# Nanobody variants against acylphosphatase

Target, acylphosphatase: MNKRIEAIIHGRVQGVAFRYYTDKQARLLGLCGWVANRPDGTVRVVAEGPEPNLRKFAEWLHQGPPAARVDFVDLNWLDATGEFRDFTIRG

Starting nanobody (numbered sequentially, not by an antibody scheme): EVQLVESGGGLVQPGGSLTLSCAASGSISSFIQMAWYRQAPGKKRELVAGINSAGRTAYMDSVKGRFTISRDNAKNSVYLQMNSLRAEDTAVYYCAAARRPFFYSPGDFDYWGQGTLVTVSS

This is the structural model for those sequences.
């Protein structure tokens, strides 16, 4: 069934095309939600979709794009809200 | 499977120090990350500090420079050194661990301890 993840990605994760690759991964997996840089240097991701696809997406978030160094993923699983129609890049 | 047991909590005055320990019942070498979370009464649980398998760390802003997370794979333990404690650090502290991404879990971490209470009060 559809679930939701909210994640905060720590490391060298800004300025390395993280949001671009996250958007591509989410679209490949049919997920909706968004990704954004935060002022504290982290990346925040909210995604909803089928649980198996979210698991693959969460696995990718621990790795990130080639130029990134992901040090820690603070991730929470929740019930889906159904509020999203697409995946977008924010702030 | 693996169980996590926290210890070292207690009552301490502001400016004081505590060391929290998290002992695992099995090997921690397979975990991709381990962390300390905390939850104060009436508040959401929040990340305090995290450490990955390579020893790289992440901290919430309010504890940077005051808290240090470390791991000892030989002792199957993770530690949180808390210095310069403040009243706002009062919370139940939980140890958490995640295995490699191949172990898909519906929670944010595969394993959680029961928690240890830290009270900072004059």
């Amino acid at each position: 069934m559809n679930k939701r993840i909210e994640a905060i990605i720590h490391g060298r994760v800004q300025g390395v095309a993280f949001r671009y690759y996250t958007d591509k991964q989410a679209r490949l997996l049919g997920l909706c939600g968004w990704v954004a840089n935060r002022p504290d240097g982290t990346v925040r991701v909210v995604a909803e979709g089928p649980e198996p696809n979210l698991r693959k997406f969460a696995e990718w978030l621990h790795q990130g794009p080639p130029a990134a160094r992901v040090d820690f993923v603070d991730l929470n699983w929740l019930d889906a809200t159904g509020e999203f129609r697409d995946f977008t890049i924010r702030g | 499977e693996v169980q996590l047991v926290e210890s070292g909590g207690g009552l301490v005055q502001p400016g004081g120090s505590l060391t929290l320990s998290c002992a695992a019942s099995g090997s921690i070498s397979s975990f991709i990350q381990m962390a300390w979370y905390r939850q104060a009464p009436g508040k959401k649980r929040e990340l305090v500090a995290g450490i990955n398998s390579a020893g790289r760390t992440a901290y919430m802003d309010s504890v940077k420079g005051r808290f240090t997370i470390s791991r000892d794979n030989a002792k199957n333990s993770v530690y949180l050194q808390m210095n310069s404690l403040r009243a706002e650090d009062t919370a139940v502290y939980y140890c958490a661990a995640a295995r490699r991404p191949f172990f898909y879990s519906p929670g944010d971490f595969d394993y959680w301890g029961q928690g240890t209470l830290v009270t900072v009060s004059s």

Nothing here is measured: all structures and effects on binding are computed predictions.

## D to G at position 108

Problem: If built, would this CDR3 mutant bind better than the starting design?

Solution: Most likely, yes, by prediction. Binder D108 rests against target N76, whereas G108 just brushes target L75 and W77. Shedding a charge or freeing the backbone may help the loop settle beside this strand. G108 is carried forward.

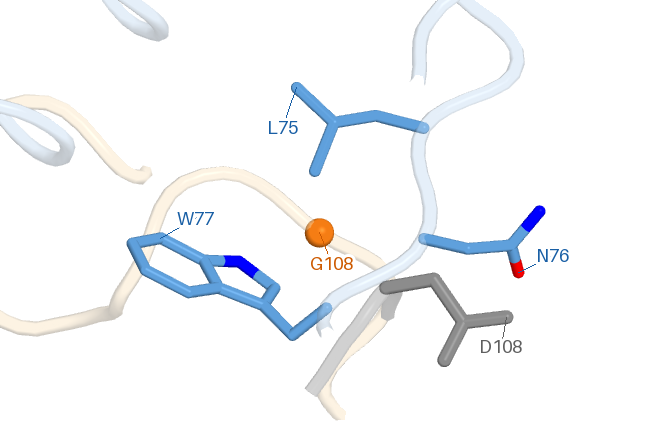
D to G at position 108, with the old residue gray, the new orange, and target L75, N76 and W77 blue. Throughout, dashed lines are the polar contacts of just the one model drawn; the discussion ignores those that don't recur across predictions.

## A to Q at position 98, Y to H at position 104

Problem: Which way do these CDR3 replacements shift affinity from the best design so far?

Solution: Upward; predicted affinity rises. Neither old residue touches the target steadily, while Q98 grazes target H62 and H104 grazes target R55. These light polar contacts with the helix may help, but neither replacement can be credited alone. Both are kept.

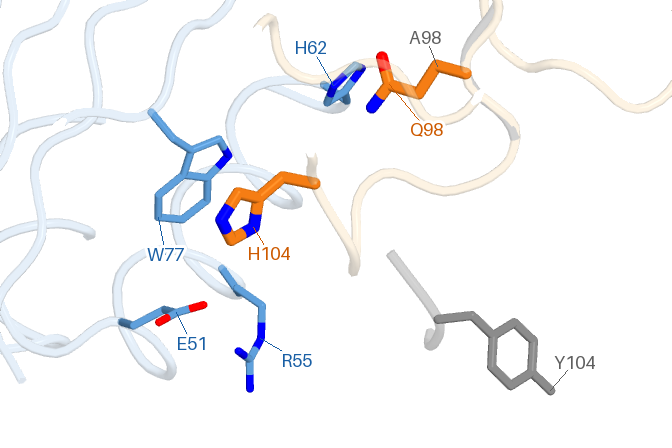
A to Q at position 98 and Y to H at position 104, overlaid near target E51, R55, H62 and W77.

## Q to N at position 33, F to S at position 102

Problem: Is this pair favourable or unfavourable for binding?

Solution: Unfavourable, as modelled. In CDR1, N33 still meets target F72 but lacks Q33's hydrogen bond to the target V73 backbone, perhaps because it is shorter. In CDR3, S102 loses F102's faint contact with target R55 and E59. Neither is kept.

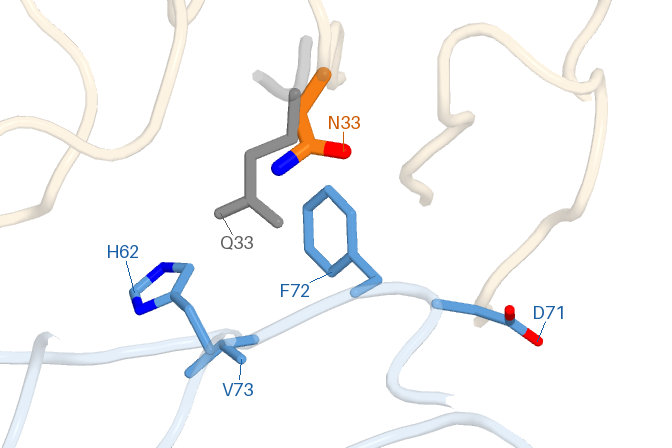
Q to N at position 33, with target H62, D71, F72 and V73.

## Y to F at position 59

Problem: Does this CDR2 replacement improve complementarity?

Solution: No, predicted binding is about unchanged. Either ring only skims target H10, so the hydroxyl seems to matter little. The binder keeps Y59.

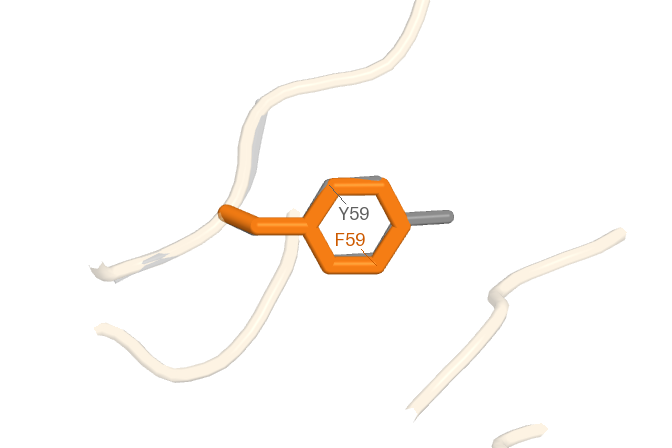
Y to F at position 59, with no target residue close enough to draw.

## H to L at position 104

Problem: Would this mutant lose its grip on the target?

Solution: No, its predicted grip stays about the same. Leucine gives up histidine's light touch on target R55, suggesting that this contact contributes little. The binder keeps H104.

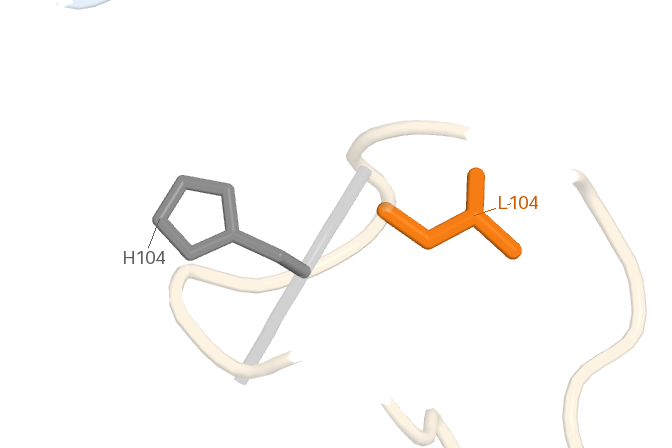
H to L at position 104, overlaid, with no target residue close enough to draw.

## Q to Y at position 98, H to Y at position 104

Problem: Would this mutant outbind the best design so far?

Solution: Probably not; it is predicted to fall short. Binder Y98 sits more firmly against target H62 than Q98 does, while Y104 loses touch with target R55. These contacts do not clearly explain the decline. Both replacements are dropped.

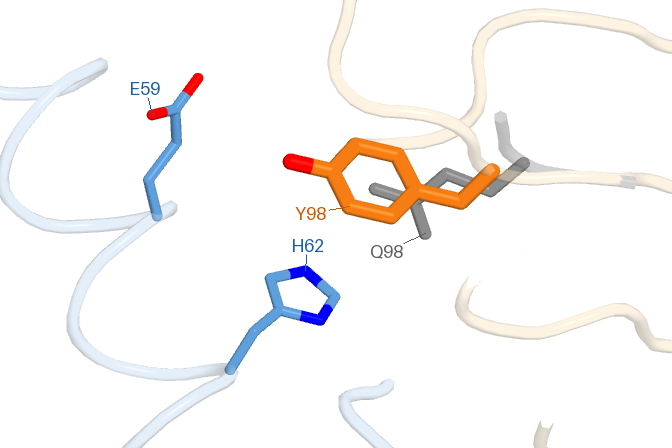
Q to Y at position 98, with target E59 and H62.

## Q to K at position 33, R to L at position 56

Problem: In which direction does this pair move affinity?

Solution: Downward; predicted affinity drops sharply. Binder K33 preserves glutamine's contacts and adds a hydrogen bond to target H62, and binder P106 gains target R55. In CDR2, however, L56 loses arginine's salt bridge to target D71 and its contact with target R69, and binder N52 stops packing against D71. The lost charge pair is a plausible cause, though it is not isolated. Neither replacement stays.

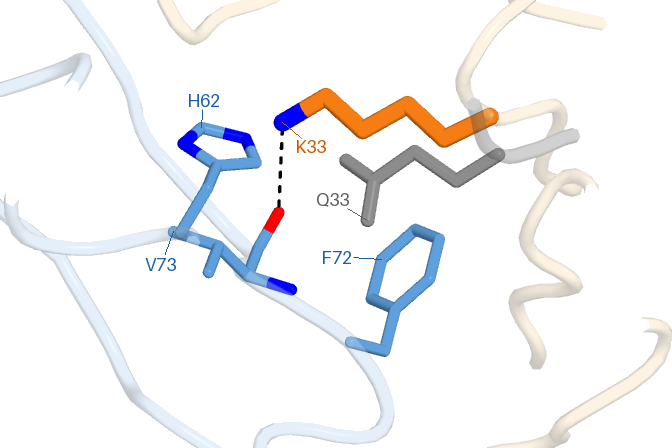
Q to K at position 33, with target H62, F72 and V73.

## N to I at position 52, F to R at position 109

Problem: Are these replacements favourable or unfavourable for binding?

Solution: Unfavourable, by prediction. Binder I52 reaches target F72 but cannot supply N52's side-chain hydrogen bond to the target D71 backbone. In CDR3, R109 gives up F109's contact with F72, which binder A58 also loses. Either the lost bond or the lost aromatic packing could be responsible. Both replacements are discarded.

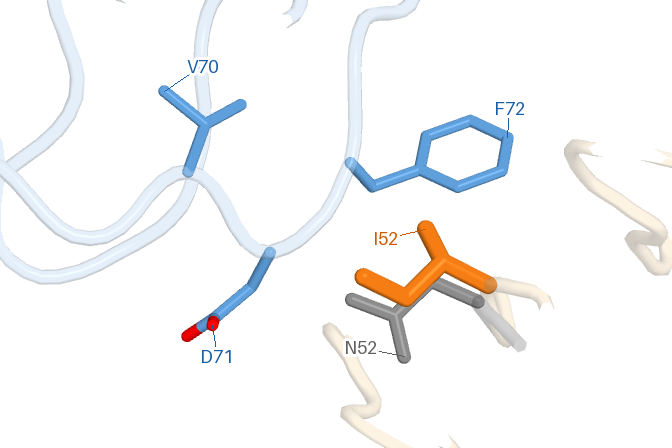
N to I at position 52, with target V70, D71 and F72.

## Q to L at position 33, P to G at position 101

Problem: Does this mutant fit the target better?

Solution: No, predicted binding worsens greatly. Beforehand, binder Q33 engages target F72 and V73, and binder P101 lies against target E59 and H62. The mutant cannot be placed reliably, so its contacts are unknown. Losing a polar side chain and loosening CDR3 may both hurt. Neither is kept.

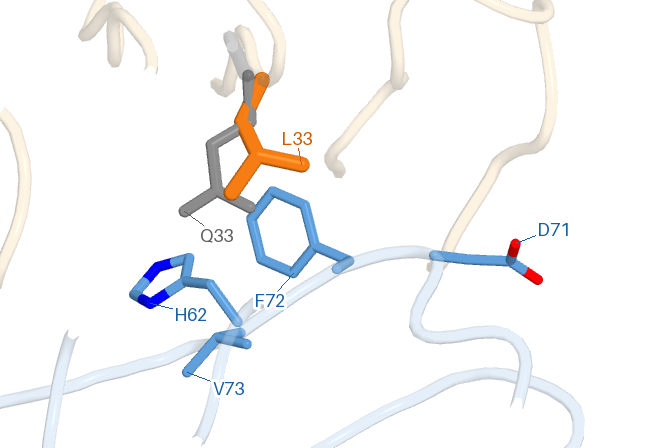
Q to L at position 33, with target H62, D71, F72 and V73.

## F to T at position 103, H to R at position 104

Problem: Would this CDR3 mutant lose grip?

Solution: No, its grip is expected to tighten. Binder F103 has no steady partner, whereas T103 makes a backbone hydrogen bond with target W77. Binder R104 still grazes target R55 and also brushes the oppositely charged target E51, while binder F102 settles against R55. The loop as a whole may sit better. Both replacements are carried forward.

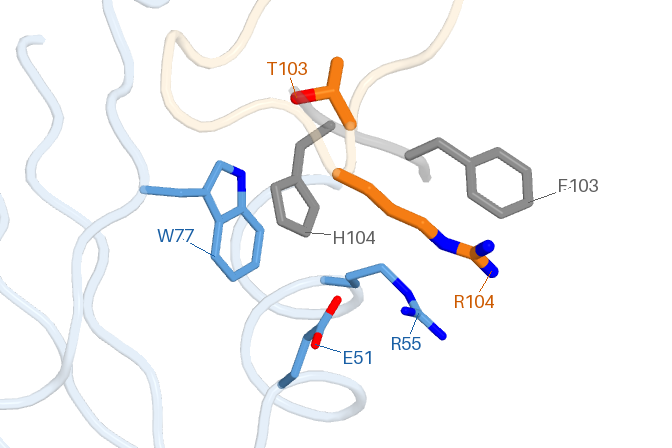
F to T at position 103 and H to R at position 104, with target E51, R55 and W77.

## I to F at position 32, P to E at position 106

Problem: Would this mutant beat the best design so far?

Solution: Probably not; its computed binding falls short. In CDR1, F32 presses on target H62, which I32 only grazes. In CDR3, E106 still bonds to target W77, but no longer backbone to backbone. Binder T103 loses its bond to W77, binder P101 leaves target E59, and binder F102 shifts from target R55 to E59. This rearrangement may outweigh the added packing. Neither replacement stays.

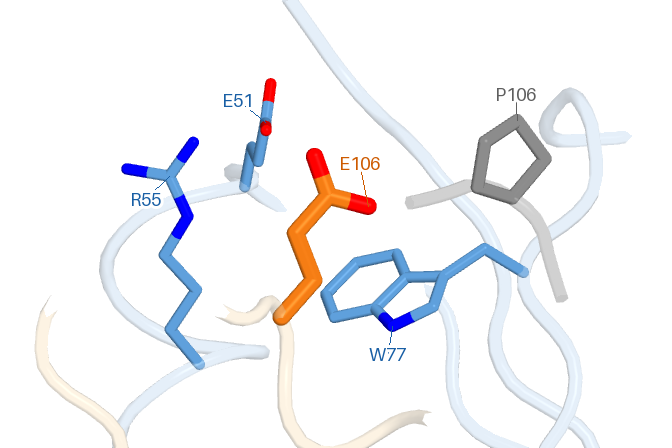
P to E at position 106, overlaid near target E51, R55 and W77.

## Q to Y at position 33, S to P at position 105

Problem: Which way does affinity move with this pair?

Solution: Downward, as modelled. Binder Y33 retains glutamine's contacts and adds packing against target H62 and V73. Binder P105 trades serine's light touch on target W77 for target R55. Binder F102 takes over target E59 and H62 from P101, and binder N52 loses its packing against target D71. The new contacts apparently fail to repay those displaced. Both replacements are dropped.

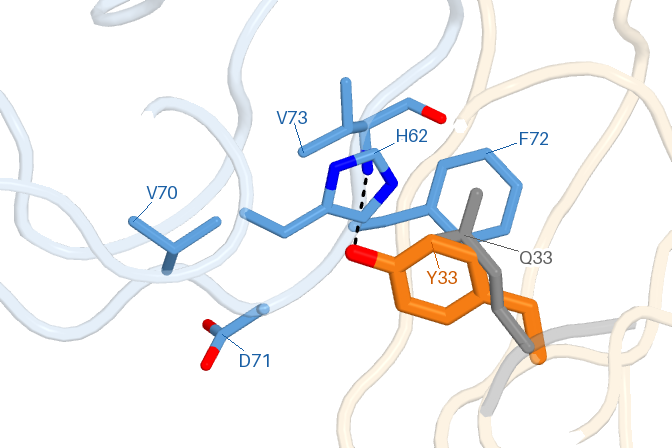
Q to Y at position 33, with target H62, V70, D71, F72 and V73.

## Q to Y at position 33

Problem: Is this replacement favourable or unfavourable by itself?

Solution: Unfavourable for predicted binding. Tyrosine again touches target H62, F72 and V73 and keeps the hydrogen bond. Yet binder N52 and P101 lose their packing against target D71 and E59 respectively, suggesting that the bulky ring disturbs the surrounding fit. The binder keeps Q33.

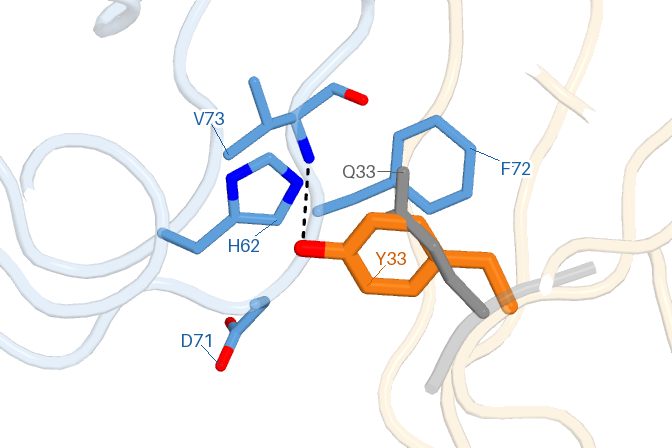
Q to Y at position 33, with target H62, D71, F72 and V73.

## P to L at position 106

Problem: Does leucine improve complementarity here?

Solution: No, modelled binding worsens. Binder P106 bonds backbone to backbone with target W77, whereas L106 merely skims target K3 and W77. A new hydrogen bond from binder Q98 to target H62 does not appear to compensate. Proline's rigid ring may hold the backbone in position, and P106 stays.

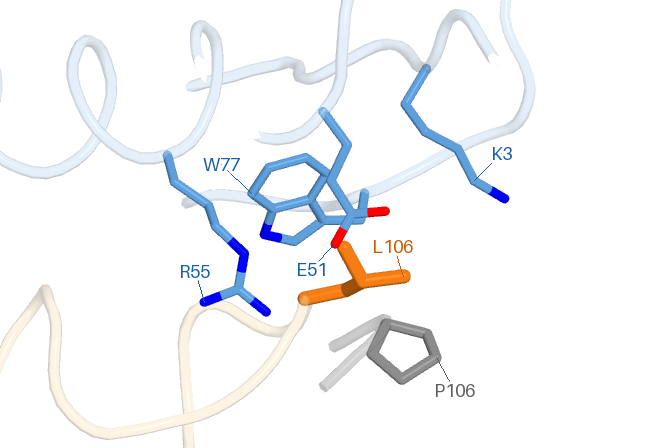
P to L at position 106, with target K3, E51, R55 and W77.

## Q to Y at position 33, P to S at position 106

Problem: Would this mutant lose its hold on the target?

Solution: Yes, its predicted hold loosens greatly. Binder Y33 touches target H62 and F72 but here lacks the bond to target V73, and binder N52 loses packing against target D71. Binder S106 bonds to target W77, though not backbone to backbone. Disturbing both sites may compound the cost. Neither replacement is kept.

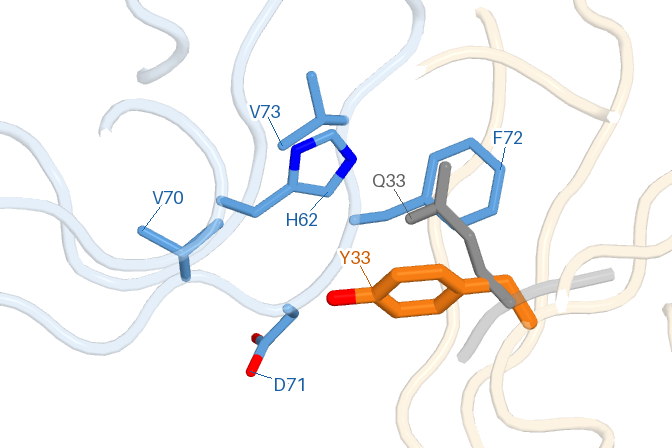
Q to Y at position 33, with target H62, V70, D71, F72 and V73.

## G to L at position 50

Problem: Would this CDR2 mutant outbind the best design so far?

Solution: Probably not; it is predicted to fall far short. Binder G50 lies just within reach of target F72, and with leucine no dependable binding arrangement emerges. There is probably no room for a large side chain beside that ring. G50 stays.

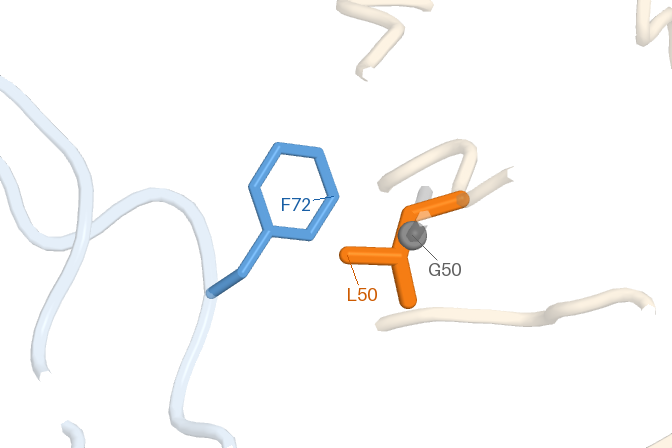
G to L at position 50, with target F72.

## Q to M at position 33

Problem: In which direction does methionine shift affinity?

Solution: Downward; predicted affinity falls steeply. Binder M33 nestles against target H62, F72 and V73, and binder F102 gains target E59, but the hydrogen bond to the V73 backbone disappears. Nonpolar packing seems a poor substitute for glutamine's amide. Q33 stays.

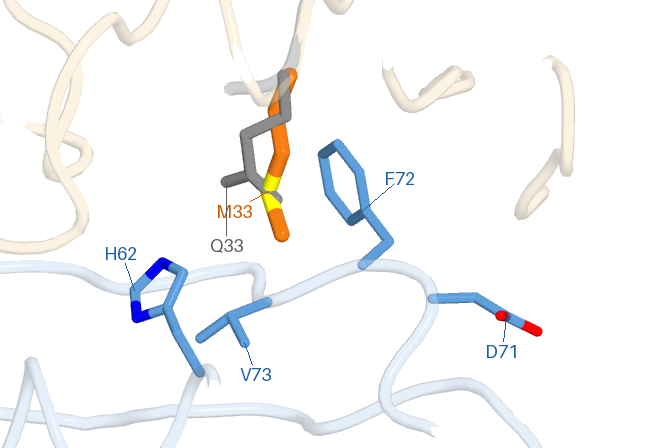
Q to M at position 33, with target H62, D71, F72 and V73.

## What this target wants from a binder

The best design overall: EVQLVESGGGLVQPGGSLTLSCAASGSISSFIQMAWYRQAPGKKRELVAGINSAGRTAYMDSVKGRFTISRDNAKNSVYLQMNSLRAEDTAVYYCAAQRRPFTRSPGGFDYWGQGTLVTVSS

It carries A to Q at position 98, F to T at position 103, Y to R at position 104 and D to G at position 108. Its predicted binding is far better than the starting design's, and its interface is confidently modelled.

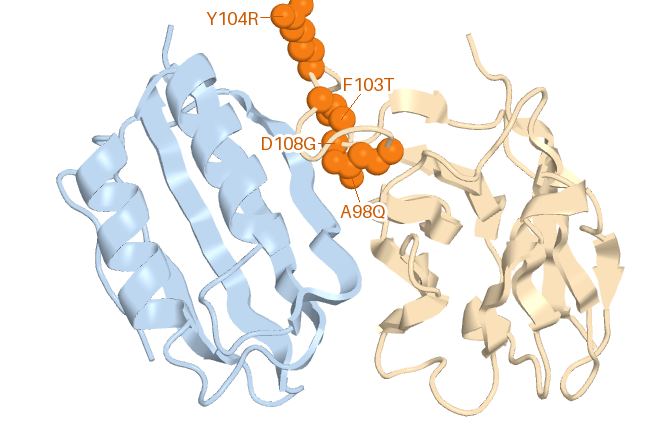
The final complex, with the target pale blue, the binder pale orange and side chains that differ from the start as orange spheres.

The predictions favor a binder that surrounds target F72 with snug packing, here from binder Q33, A35, L47, A58 and F109, while G50 leaves room. Along the same strand they favor polar partners: binder Q33 bonds to the target V73 backbone, binder N52 and R56 engage the backbone and charge of target D71, and binder Y37 bonds to target D74.

In CDR3, they favor P101 and F102 against the target helix, with T103 and a rigid P106 making backbone hydrogen bonds to target W77. Glycine is preferred to aspartate at binder position 108, while positions 59 and 104 tolerate some variation.

They disfavor leucine at binder position 50 or 106, tyrosine or methionine at position 33, and mutants that give up polar bonds to target D71. Extra packing alone is no guarantee of better predicted binding.